# Editing a nanobody against the bacterio-opsin activator

The nanobody covered a patch of the bacterio-opsin activator made of helical surface and adjoining loops. The helical part mixed hydrophobic and polar side chains, while the loops offered acidic groups and exposed backbone. All structures here were modelled, and the effects on binding are computed estimates that have not been tested by experiment.

Target sequence, possibly a single domain of the protein: MTRVCLLGDPDVELSYELLSRETARDALATYEIEEPFENSVAVDTVSLGAAVSLLNDLDWYLVRFVEEALVLEPSVAADEWLSRDLAREVRDGDVPPEETDQRLKLFGLVDGRPVEPLFVRRRQGETPEYDLRDVEETVTVRVSESEFSG

Starting nanobody (VHH): QVQLVESGGGLAQAGGSLRLSCAASGRTFTTKTMAWFRQPPGKEREFVAAGIFKYGILYYADSVKGRFTISRDNAKNTVYLQMNSLKPEDTAVYYCAASRTLALTIPENYDYWGQGTQVTVSS

Predicted complex (target, then binder):
């Protein structure tokens, strides 16, 4: 199973905004919707391909209501998310799964929400942790080269 | 736990109407979605309608849009399915279902089920 998680912009209620609109509701109609982070929507898809396709179907809504779109693909990383861009690159065969672990976007989890991202390059053999302040935990997102350099 | 009991099924003529009721009891505050499913003779269970009543969001199968309405009476913890312009193909056992998550069309995403009520629509 590949999980898609959408973090809503702070000024909207994401579940309401997506489900009140016919096109987004139809795209999500076959999923069980969970809310693992504050103001989030998460679903489990059958594959990385299905996850990327779902994100493409929701693109209009992602631009308007979603702060972060994340993909958890266990065959790439069991406990680190992929950015939407990196998930697409892996699906397309542009980046091998084993070459995804160097460029990271770290969030601190505060009151159930990933916030204040840092871009960090992984040093060999290390698990970087969020270090700007005390947080409940670190949420690690692997990102594309362009996201990291940009 | 949540218990669901359907009522209101029976015989109708094509073009007629029926209203199904689903009385909910127990820990009903834990449910986020209420829905109706149906199982036609010899076929698999299929989605009819769902409501996320907290948001006023109602979702219908294409085959029943414009003819069926899902609604809720909060005071009675009861969900209704108003079925108008009935057709013979609406003949089925109708089930009420509830989910602890924001589920819509997939029966496996629903945690609680009623026992069903038979609806038969004759030509």
């Amino acid at each position: 199973m590949t999980r898609v998680c959408l973090l809503g912009d702070p000024d909207v209620e994401l579940s309401y905004e997506l489900l009140s609109r016919e096109t987004a509701r139809d795209a999500l109609a076959t999923y069980e919707i969970e809310e693992p982070f504050e103001n989030s929507v998460a679903v489990d898809t059958v594959s990385l391909g299905a996850a990327v396709s779902l994100l493409n179907d929701l693109d209009w809504y992602l631009v308007r209501f979603v702060e972060e779109a994340l993909v958890l693909e266990p065959s790439v990383a069991a406990d680190e998310w992929l950015s939407r861009d990196l998930a697409r690159e892996v699906r397309d065969g542009d980046v091998p799964p084993e070459e995804t672990d160097q460029r990271l976007k770290l969030f601190g989890l505060v009151d159930g929400r990933p916030v204040e991202p840092l871009f960090v390059r992984r040093r060999q053999g290390e698990t970087p942790e969020y270090d700007l302040r005390d947080v409940e935990e670190t949420v690690t997102v692997r990102v594309s080269e362009s996201e990291f350099s940009g | 736990q949540v218990q669901l009991v359907e009522s209101g099924g029976g015989l109708a003529q094509a073009g007629g109407s029926l209203r199904l009721s689903c009385a909910a009891s127990g820990r009903t505050f834990t449910t986020k979605t209420m829905a109706w499913f149906r199982q036609p003779p010899g076929k698999e269970r299929e989605f009819v309608a769902a409501g996320i009543f907290k948001y006023g969001i109602l979702y219908y199968a294409d085959s029943v849009k414009g003819r069926f309405t899902i609604s809720r009476d909060n005071a009675k913890n009861t969900v209704y399915l108003q079925m108008n312009s009935l057709k013979p193909e609406d003949t089925a056992v109708y089930y009420c279902a509830a989910s602890r998550t924001l589920a819509l069309t997939i029966p496996e995403n629903y945690d609680y089920w009623g026992q069903g009520t038979q609806v038969t629509v004759s030509s």

Residues are numbered sequentially along each chain, with no antibody numbering scheme. The binder's CDR2 loop lay mainly against the helical surface, its CDR3 followed the target's A29 to I33, and its CDR1 reached target E35. Every edit was made in the binder, and each variant was compared with the baseline, the best design up to that point.

## L102→W

The CDR3 edit L102→W made the modelled interface deteriorate sharply. Leucine had nestled against target L19 and I33 while its backbone hydrogen-bonded to that of I33. With tryptophan, no reliable binding pose emerged. Both residues are hydrophobic, so the likely difficulty was shape: a large, rigid indole may not fit where the backbones approach so closely.

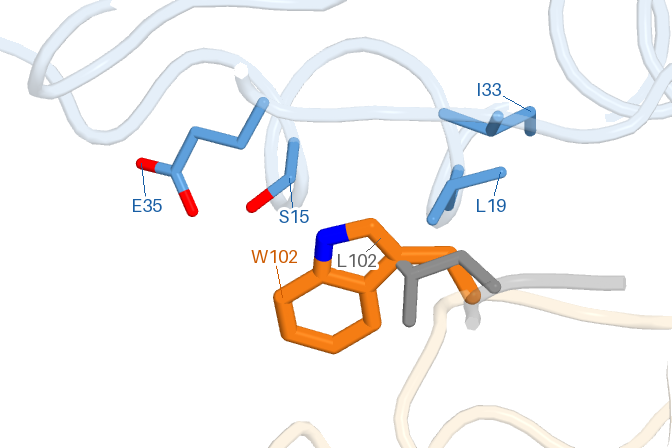
L102→W is shown near target S15, L19, I33 and E35, with the old side chain gray, the new one orange and target residues blue, as in all the close-ups. Only one of the repeated predictions is pictured each time, with dashes for its possible hydrogen bonds; the text counts only contacts that most of the models share.

## L104→Q

The variant carrying L104→Q, also in CDR3, underperformed in silico. Leucine had rested on target R25 and A29, whereas the glutamine variant could not be placed with confidence. Although arginine ends in a charge, its stalk is hydrocarbon, and together with alanine it plausibly formed a surface better suited to leucine than to a polar amide.

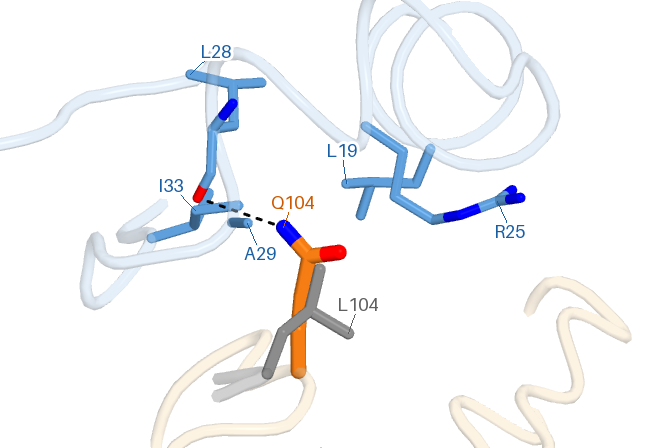
L104→Q is shown with target L19, R25, L28, A29 and I33.

## Y59→R/N109→Q

Combining Y59→R in CDR2 with N109→Q in CDR3 caused a large deterioration of the modelled interface. Tyrosine had lain against target R25, D26 and A29 and hydrogen-bonded to D26, while asparagine had touched target E32. The variant's pose was uncertain. Arginine removed a ring and may have brought positive charge near R25, but its effect could not be separated from that of the longer amide at 109.

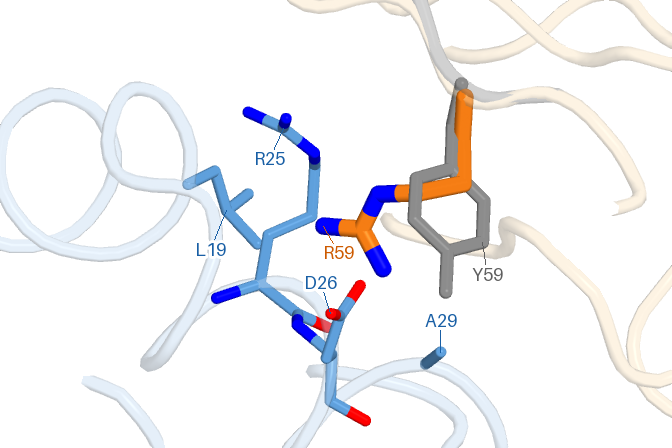
Y59→R is shown near target L19, R25, D26 and A29, with the variant laid onto the earlier design's pose.

## I57→W/T101→W

With I57→W in CDR2 and T101→W in CDR3, the design underperformed badly in silico. Isoleucine had fitted against target L19 and S20, and threonine had both touched and hydrogen-bonded to target E32. No dependable pose was found. Either tryptophan could have crowded a site previously filled by a compact side chain.

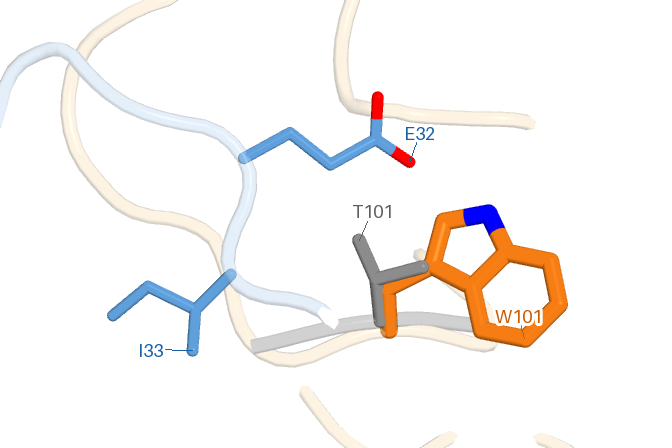
T101→W is shown beside target E32 and I33, with the variant superimposed on the earlier design's pose.

## Y59→E/T105→E

The modelled interface deteriorated severely after Y59→E in CDR2 and T105→E in CDR3. Besides removing the tyrosine ring from target R25, D26 and A29, the pair replaced a threonine that touched A29 and hydrogen-bonded to its backbone. The new arrangement was unresolved. Glutamate at 59 might have been repelled by D26, and glutamate at 105 could not donate a hydrogen bond as a hydroxyl can. Either might have contributed.

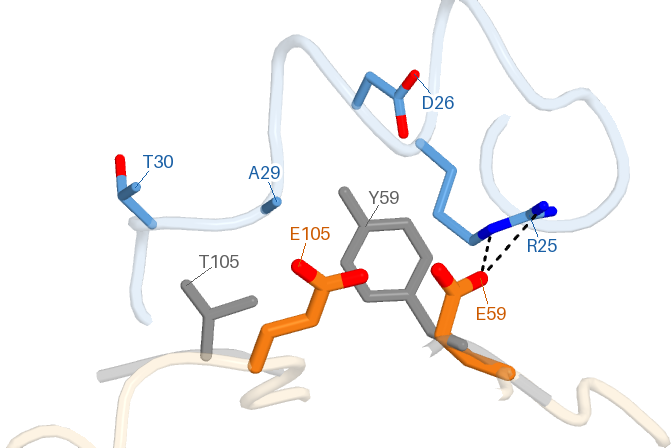
Y59→E/T105→E is shown with target R25, D26, A29 and T30.

## N109→F

The CDR3 edit N109→F improved the modelled interface. Asparagine had contacted only target E32, but phenylalanine lay against both Y31 and E32. Its broad ring probably covered more of this loop, meeting the tyrosine and the hydrocarbon portion of the glutamate without adding charge. This variant became the baseline.

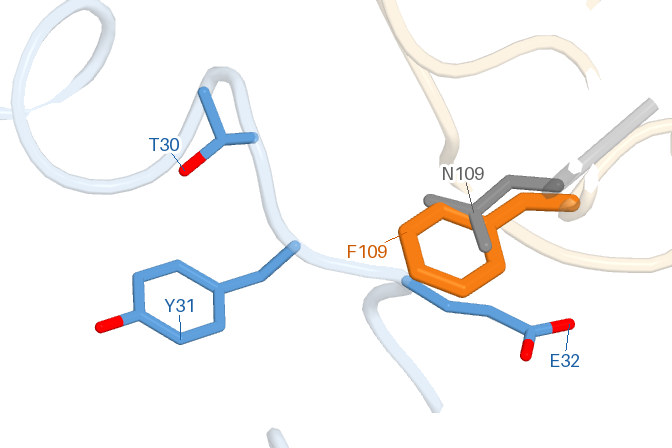
N109→F is shown beside target T30, Y31 and E32.

## Y55→P/L102→M

Pairing Y55→P in CDR2 with L102→M in CDR3 gave a variant that underperformed in silico. Tyrosine had spanned target E13, S15 and Y16 and hydrogen-bonded to E13. Proline still touched E13 and Y16 but lost that bond and the S15 contact. Methionine kept the packing and backbone bond with target I33, yet exchanged L19 and E35 for S15.

Elsewhere, binder I57 gained contact with target Y16, while binder T105 lost its backbone-to-backbone bond with target A29. The losses apparently outweighed the gains, though neither edit could be blamed alone.

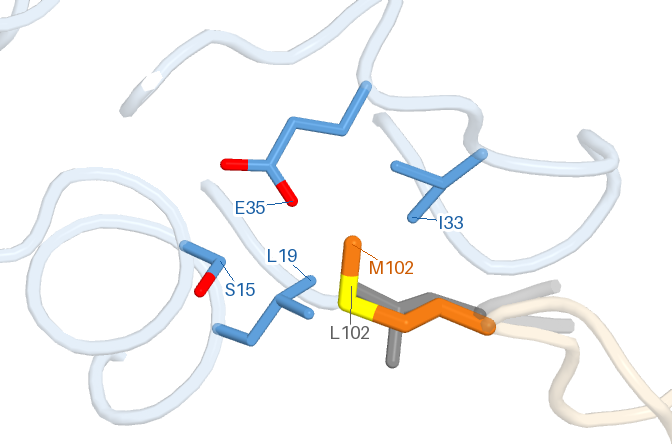
L102→M is shown among target S15, L19, I33 and E35.

## K32→F/Y55→G

A steep deterioration of the modelled interface followed K32→F in CDR1 and Y55→G in CDR2. Lysine had formed a salt bridge with target E35, which phenylalanine cannot make. Glycine removed the entire side chain that had met target E13, S15 and Y16, and may also have loosened the loop. No convincing pose remained to show which change mattered more.

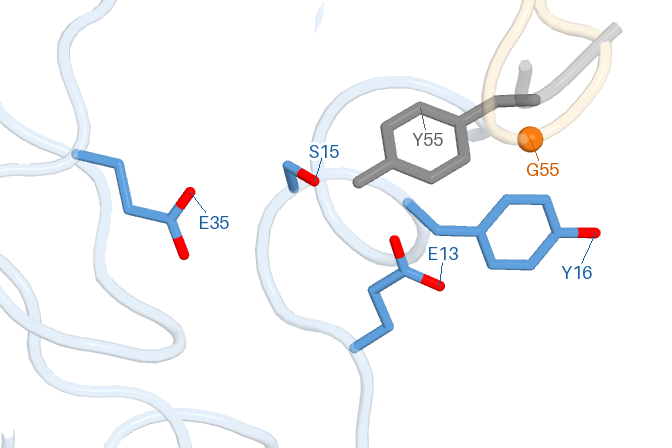
Y55→G is shown with target E13, S15, Y16 and E35.

## L58→P

The variant with L58→P in CDR2 outperformed the baseline in silico. Leucine had made no consistent contact, and proline only grazed target R25. The clearer changes were in its neighbors: binder I52 now met target L19, Y55 gained a hydrogen bond to target S15, and I57 reached target R25, although binder L104 lost its R25 contact. Proline restricts backbone rotation, so it may have held CDR2 in a shape that presented those neighbors better. The edit was carried forward.

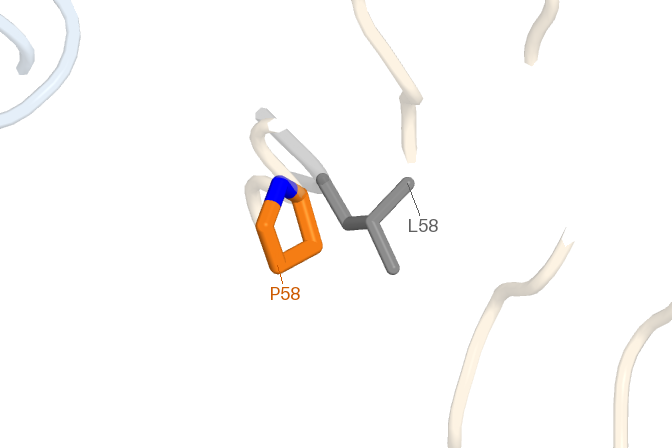
L58→P is shown with no target residue close enough to be drawn.

## P58→D

Changing the same CDR2 position with P58→D made the modelled interface deteriorate. Aspartate, like proline, hardly reached target R25, and no salt bridge formed. The contacts that binder I52, Y55 and I57 had gained with proline disappeared. This reversal supported the inference that position 58 acted through loop shape.

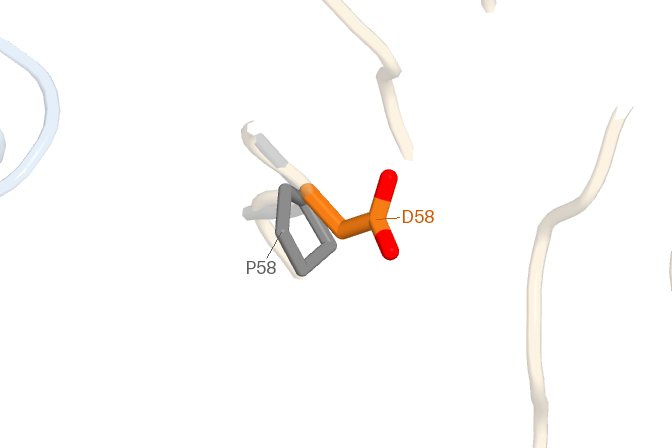
P58→D is shown on its own, with no target residue near enough to appear.

## F109→D

In silico, the CDR3 variant F109→D underperformed by a wide margin. The ring's packing against target Y31 and E32 gave way to a carboxylate close to the negatively charged E32. Binder K32 also lost its salt bridge to target E35. Charge repulsion, added to the loss of covered surface, was a likely explanation.

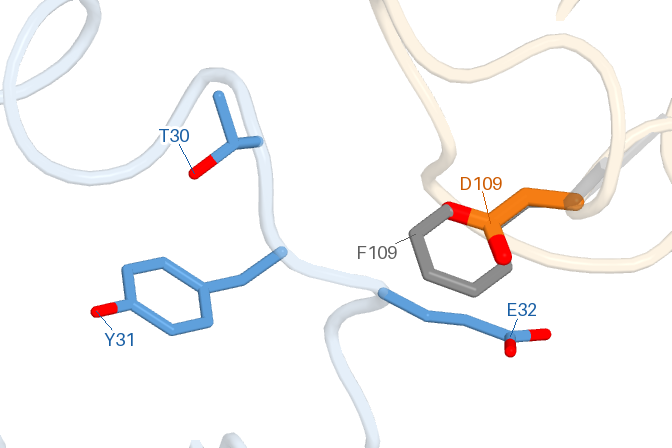
F109→D is shown near target T30, Y31 and E32.

## I57→A/Y59→Q

Together, the CDR2 edits I57→A and Y59→Q led to a major deterioration of the modelled interface. Isoleucine had bridged target L19, S20 and R25, while tyrosine had covered R25 and A29 and hydrogen-bonded to D26. The variant had no trustworthy pose. Trimming one side chain and replacing the other's ring with a flexible amide probably left too little packing on the helical surface.

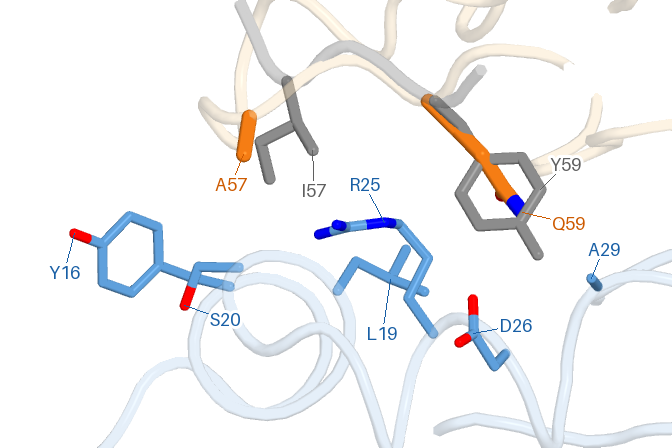
I57→A/Y59→Q is shown with target Y16, L19, S20, R25, D26 and A29.

## F109→I

With F109→I in CDR3, the design underperformed in silico. Isoleucine retained contact with target E32 but no longer packed against Y31, and the salt bridge from binder K32 to target E35 was lost. Hydrophobicity alone thus seemed insufficient at 109, where the reach and flat face of the ring probably mattered.

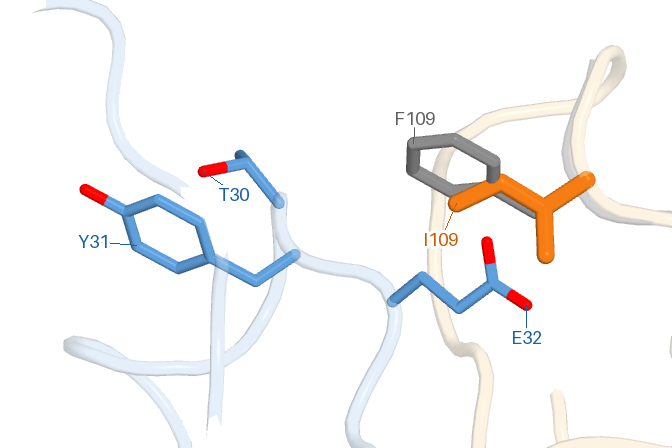
F109→I is shown alongside target T30, Y31 and E32.

## T31→L/A103→T

The modelled interface improved with T31→L in CDR1 and A103→T in CDR3. Neither threonine nor leucine at binder position 31 made lasting contact. At 103, alanine had brushed target Y31, and threonine brushed both Y31 and E32. The contacts did not explain the gain, especially as the bridge between binder K32 and target E35 disappeared. Both edits entered the baseline, their separate contributions unknown.

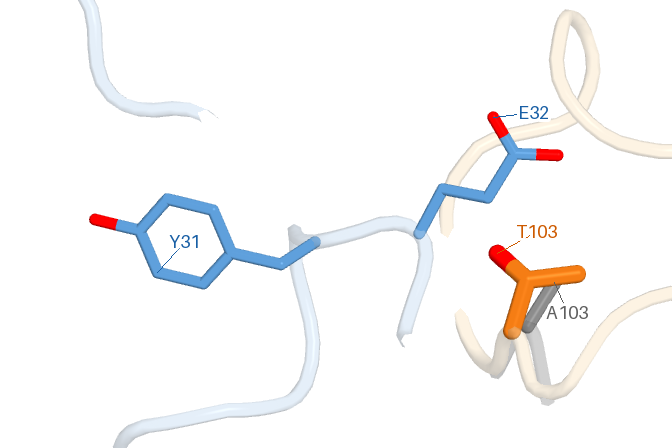
A103→T is shown beside target Y31 and E32.

## T105→I/F109→N

The CDR3 pair T105→I/F109→N underperformed the baseline in silico. Isoleucine preserved the backbone-to-backbone bond with target A29 and packed against A29 and T30, but lacked the hydroxyl with which threonine had bonded to the A29 backbone. Asparagine only skimmed target Y31 and E32, which phenylalanine had covered. The added packing at 105 apparently did not make up for these losses.

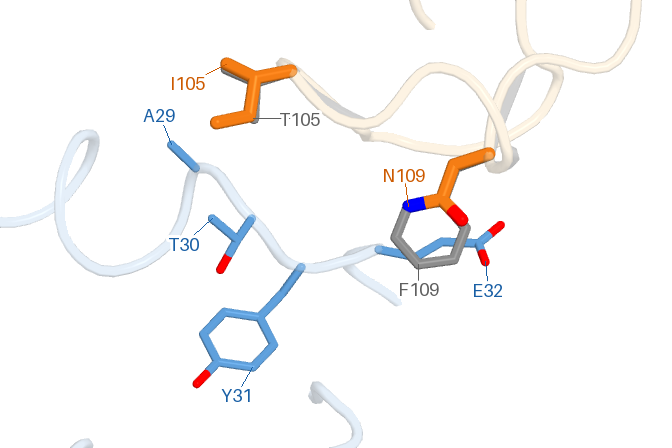
T105→I/F109→N is shown with target A29, T30, Y31 and E32.

## Y55→K/T101→W

Introducing Y55→K in CDR2 and T101→W in CDR3 made the modelled interface deteriorate drastically. Tyrosine had packed against target E13, S15 and Y16 and hydrogen-bonded to E13 and S15, while threonine had bonded to target E32. The variant could not be positioned reliably. Lysine might in principle pair with E13, but it lacks tyrosine's broad face. Tryptophan at 101 had now appeared in two poor variants, making it suspect, although it was never tested alone.

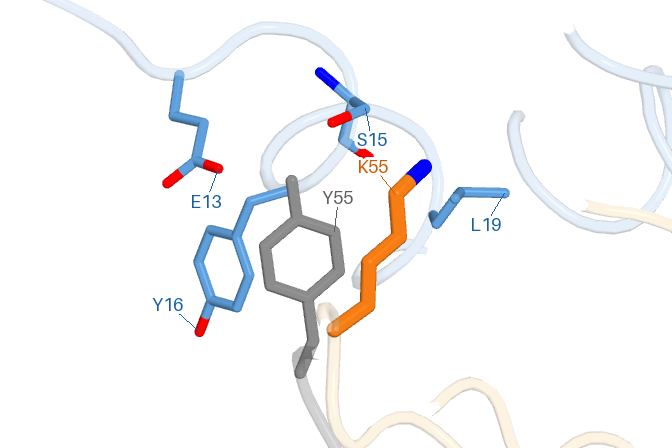
Y55→K is shown near target E13, S15, Y16 and L19, with the variant overlaid on the earlier design's pose.

## F109→N

On its own, the CDR3 reversion F109→N underperformed in silico. Phenylalanine's packing against target Y31 and E32 shrank to a marginal contact with E32. The ring therefore still appeared useful in the updated baseline. Its removal could have accounted for the result of T105→I/F109→N, leaving the effect of isoleucine at 105 unsettled.

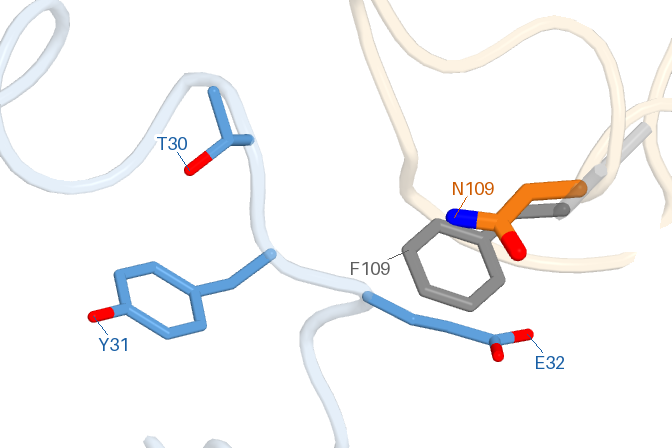
F109→N is shown next to target T30, Y31 and E32.

## Y59→H/I106→P

The variant combining Y59→H in CDR2 with I106→P in CDR3 outperformed the baseline in silico. Histidine kept tyrosine's packing against target R25 and A29 but hydrogen-bonded to R25 instead of D26. Proline touched target T30, as isoleucine had. In addition, binder T103 gained a hydrogen bond to the backbone of target Y31, and binder L104 regained contact with target R25.

Unlike the other replacements at 59, histidine preserved an aromatic ring, and proline may have steadied CDR3. Neither explanation was tested separately, and both edits were kept.

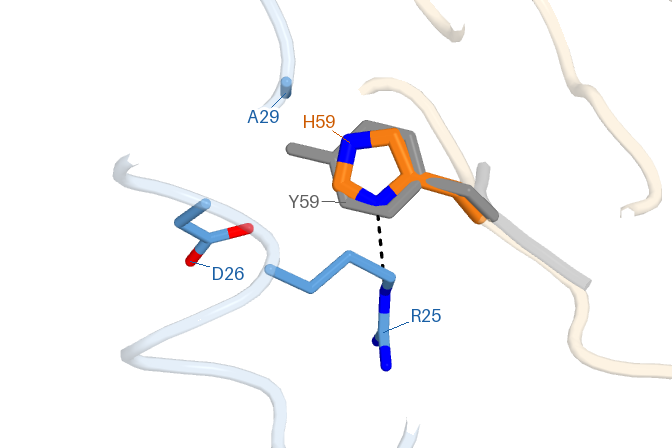
Y59→H is shown with target R25, D26 and A29.

## The resulting design

The best design overall carried T31→L/L58→P/Y59→H/A103→T/I106→P/N109→F. It far outperformed the starting nanobody in silico, and its interface was predicted with confidence. The model also contained salt bridges from unedited binder residues, joining K54 in CDR2 to target E13 and framework K65 to target E22.

Final sequence: QVQLVESGGGLAQAGGSLRLSCAASGRTFTLKTMAWFRQPPGKEREFVAAGIFKYGIPHYADSVKGRFTISRDNAKNTVYLQMNSLKPEDTAVYYCAASRTLTLTPPEFYDYWGQGTQVTVSS

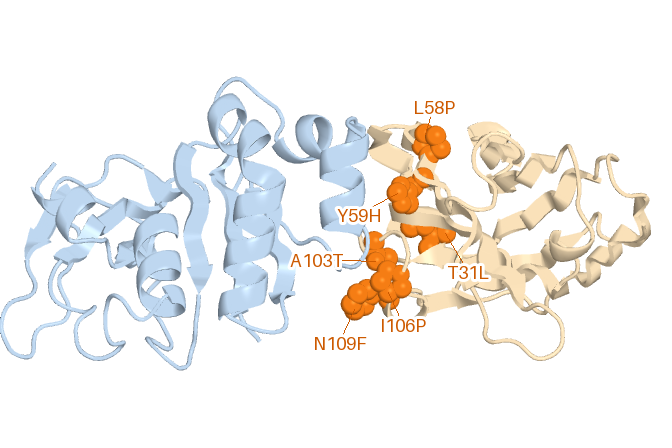
The whole final complex is shown with the target pale blue, the binder pale orange and the side chains that differ from the start as orange spheres.

## What the target wants from a binder

On the helical surface, the predictions favored close packing by moderately sized hydrophobic side chains: binder I52, I57 and L102 around target L19, and binder L104 against target R25 and A29. They also favored rings able to hydrogen-bond, with tyrosine at 55 facing target E13, S15 and Y16, and histidine or tyrosine at 59 facing R25 and A29. The evidence for 55, 57 and 59 came from paired edits, and I52 was never varied. Proline was preferred at 58, apparently for shaping CDR2.

Along the target's loop, the models favored backbone pairing from binder 102 and 105 to target I33 and A29. The best design supplemented this with hydrogen bonds from threonines at 101, 103 and 105, and with proline at 106 against target T30. The best-supported preference was for phenylalanine at 109, covering target Y31 and E32. The salt bridge from binder K32 to target E35 appeared dispensable.

The predictions argued against tryptophan at 102, glutamine at 104, aspartate at 58 and smaller side chains at 109, above all an acidic one beside target E32. Less conclusively, they discouraged tryptophan at 57 or 101 and removal of the rings at 55 and 59.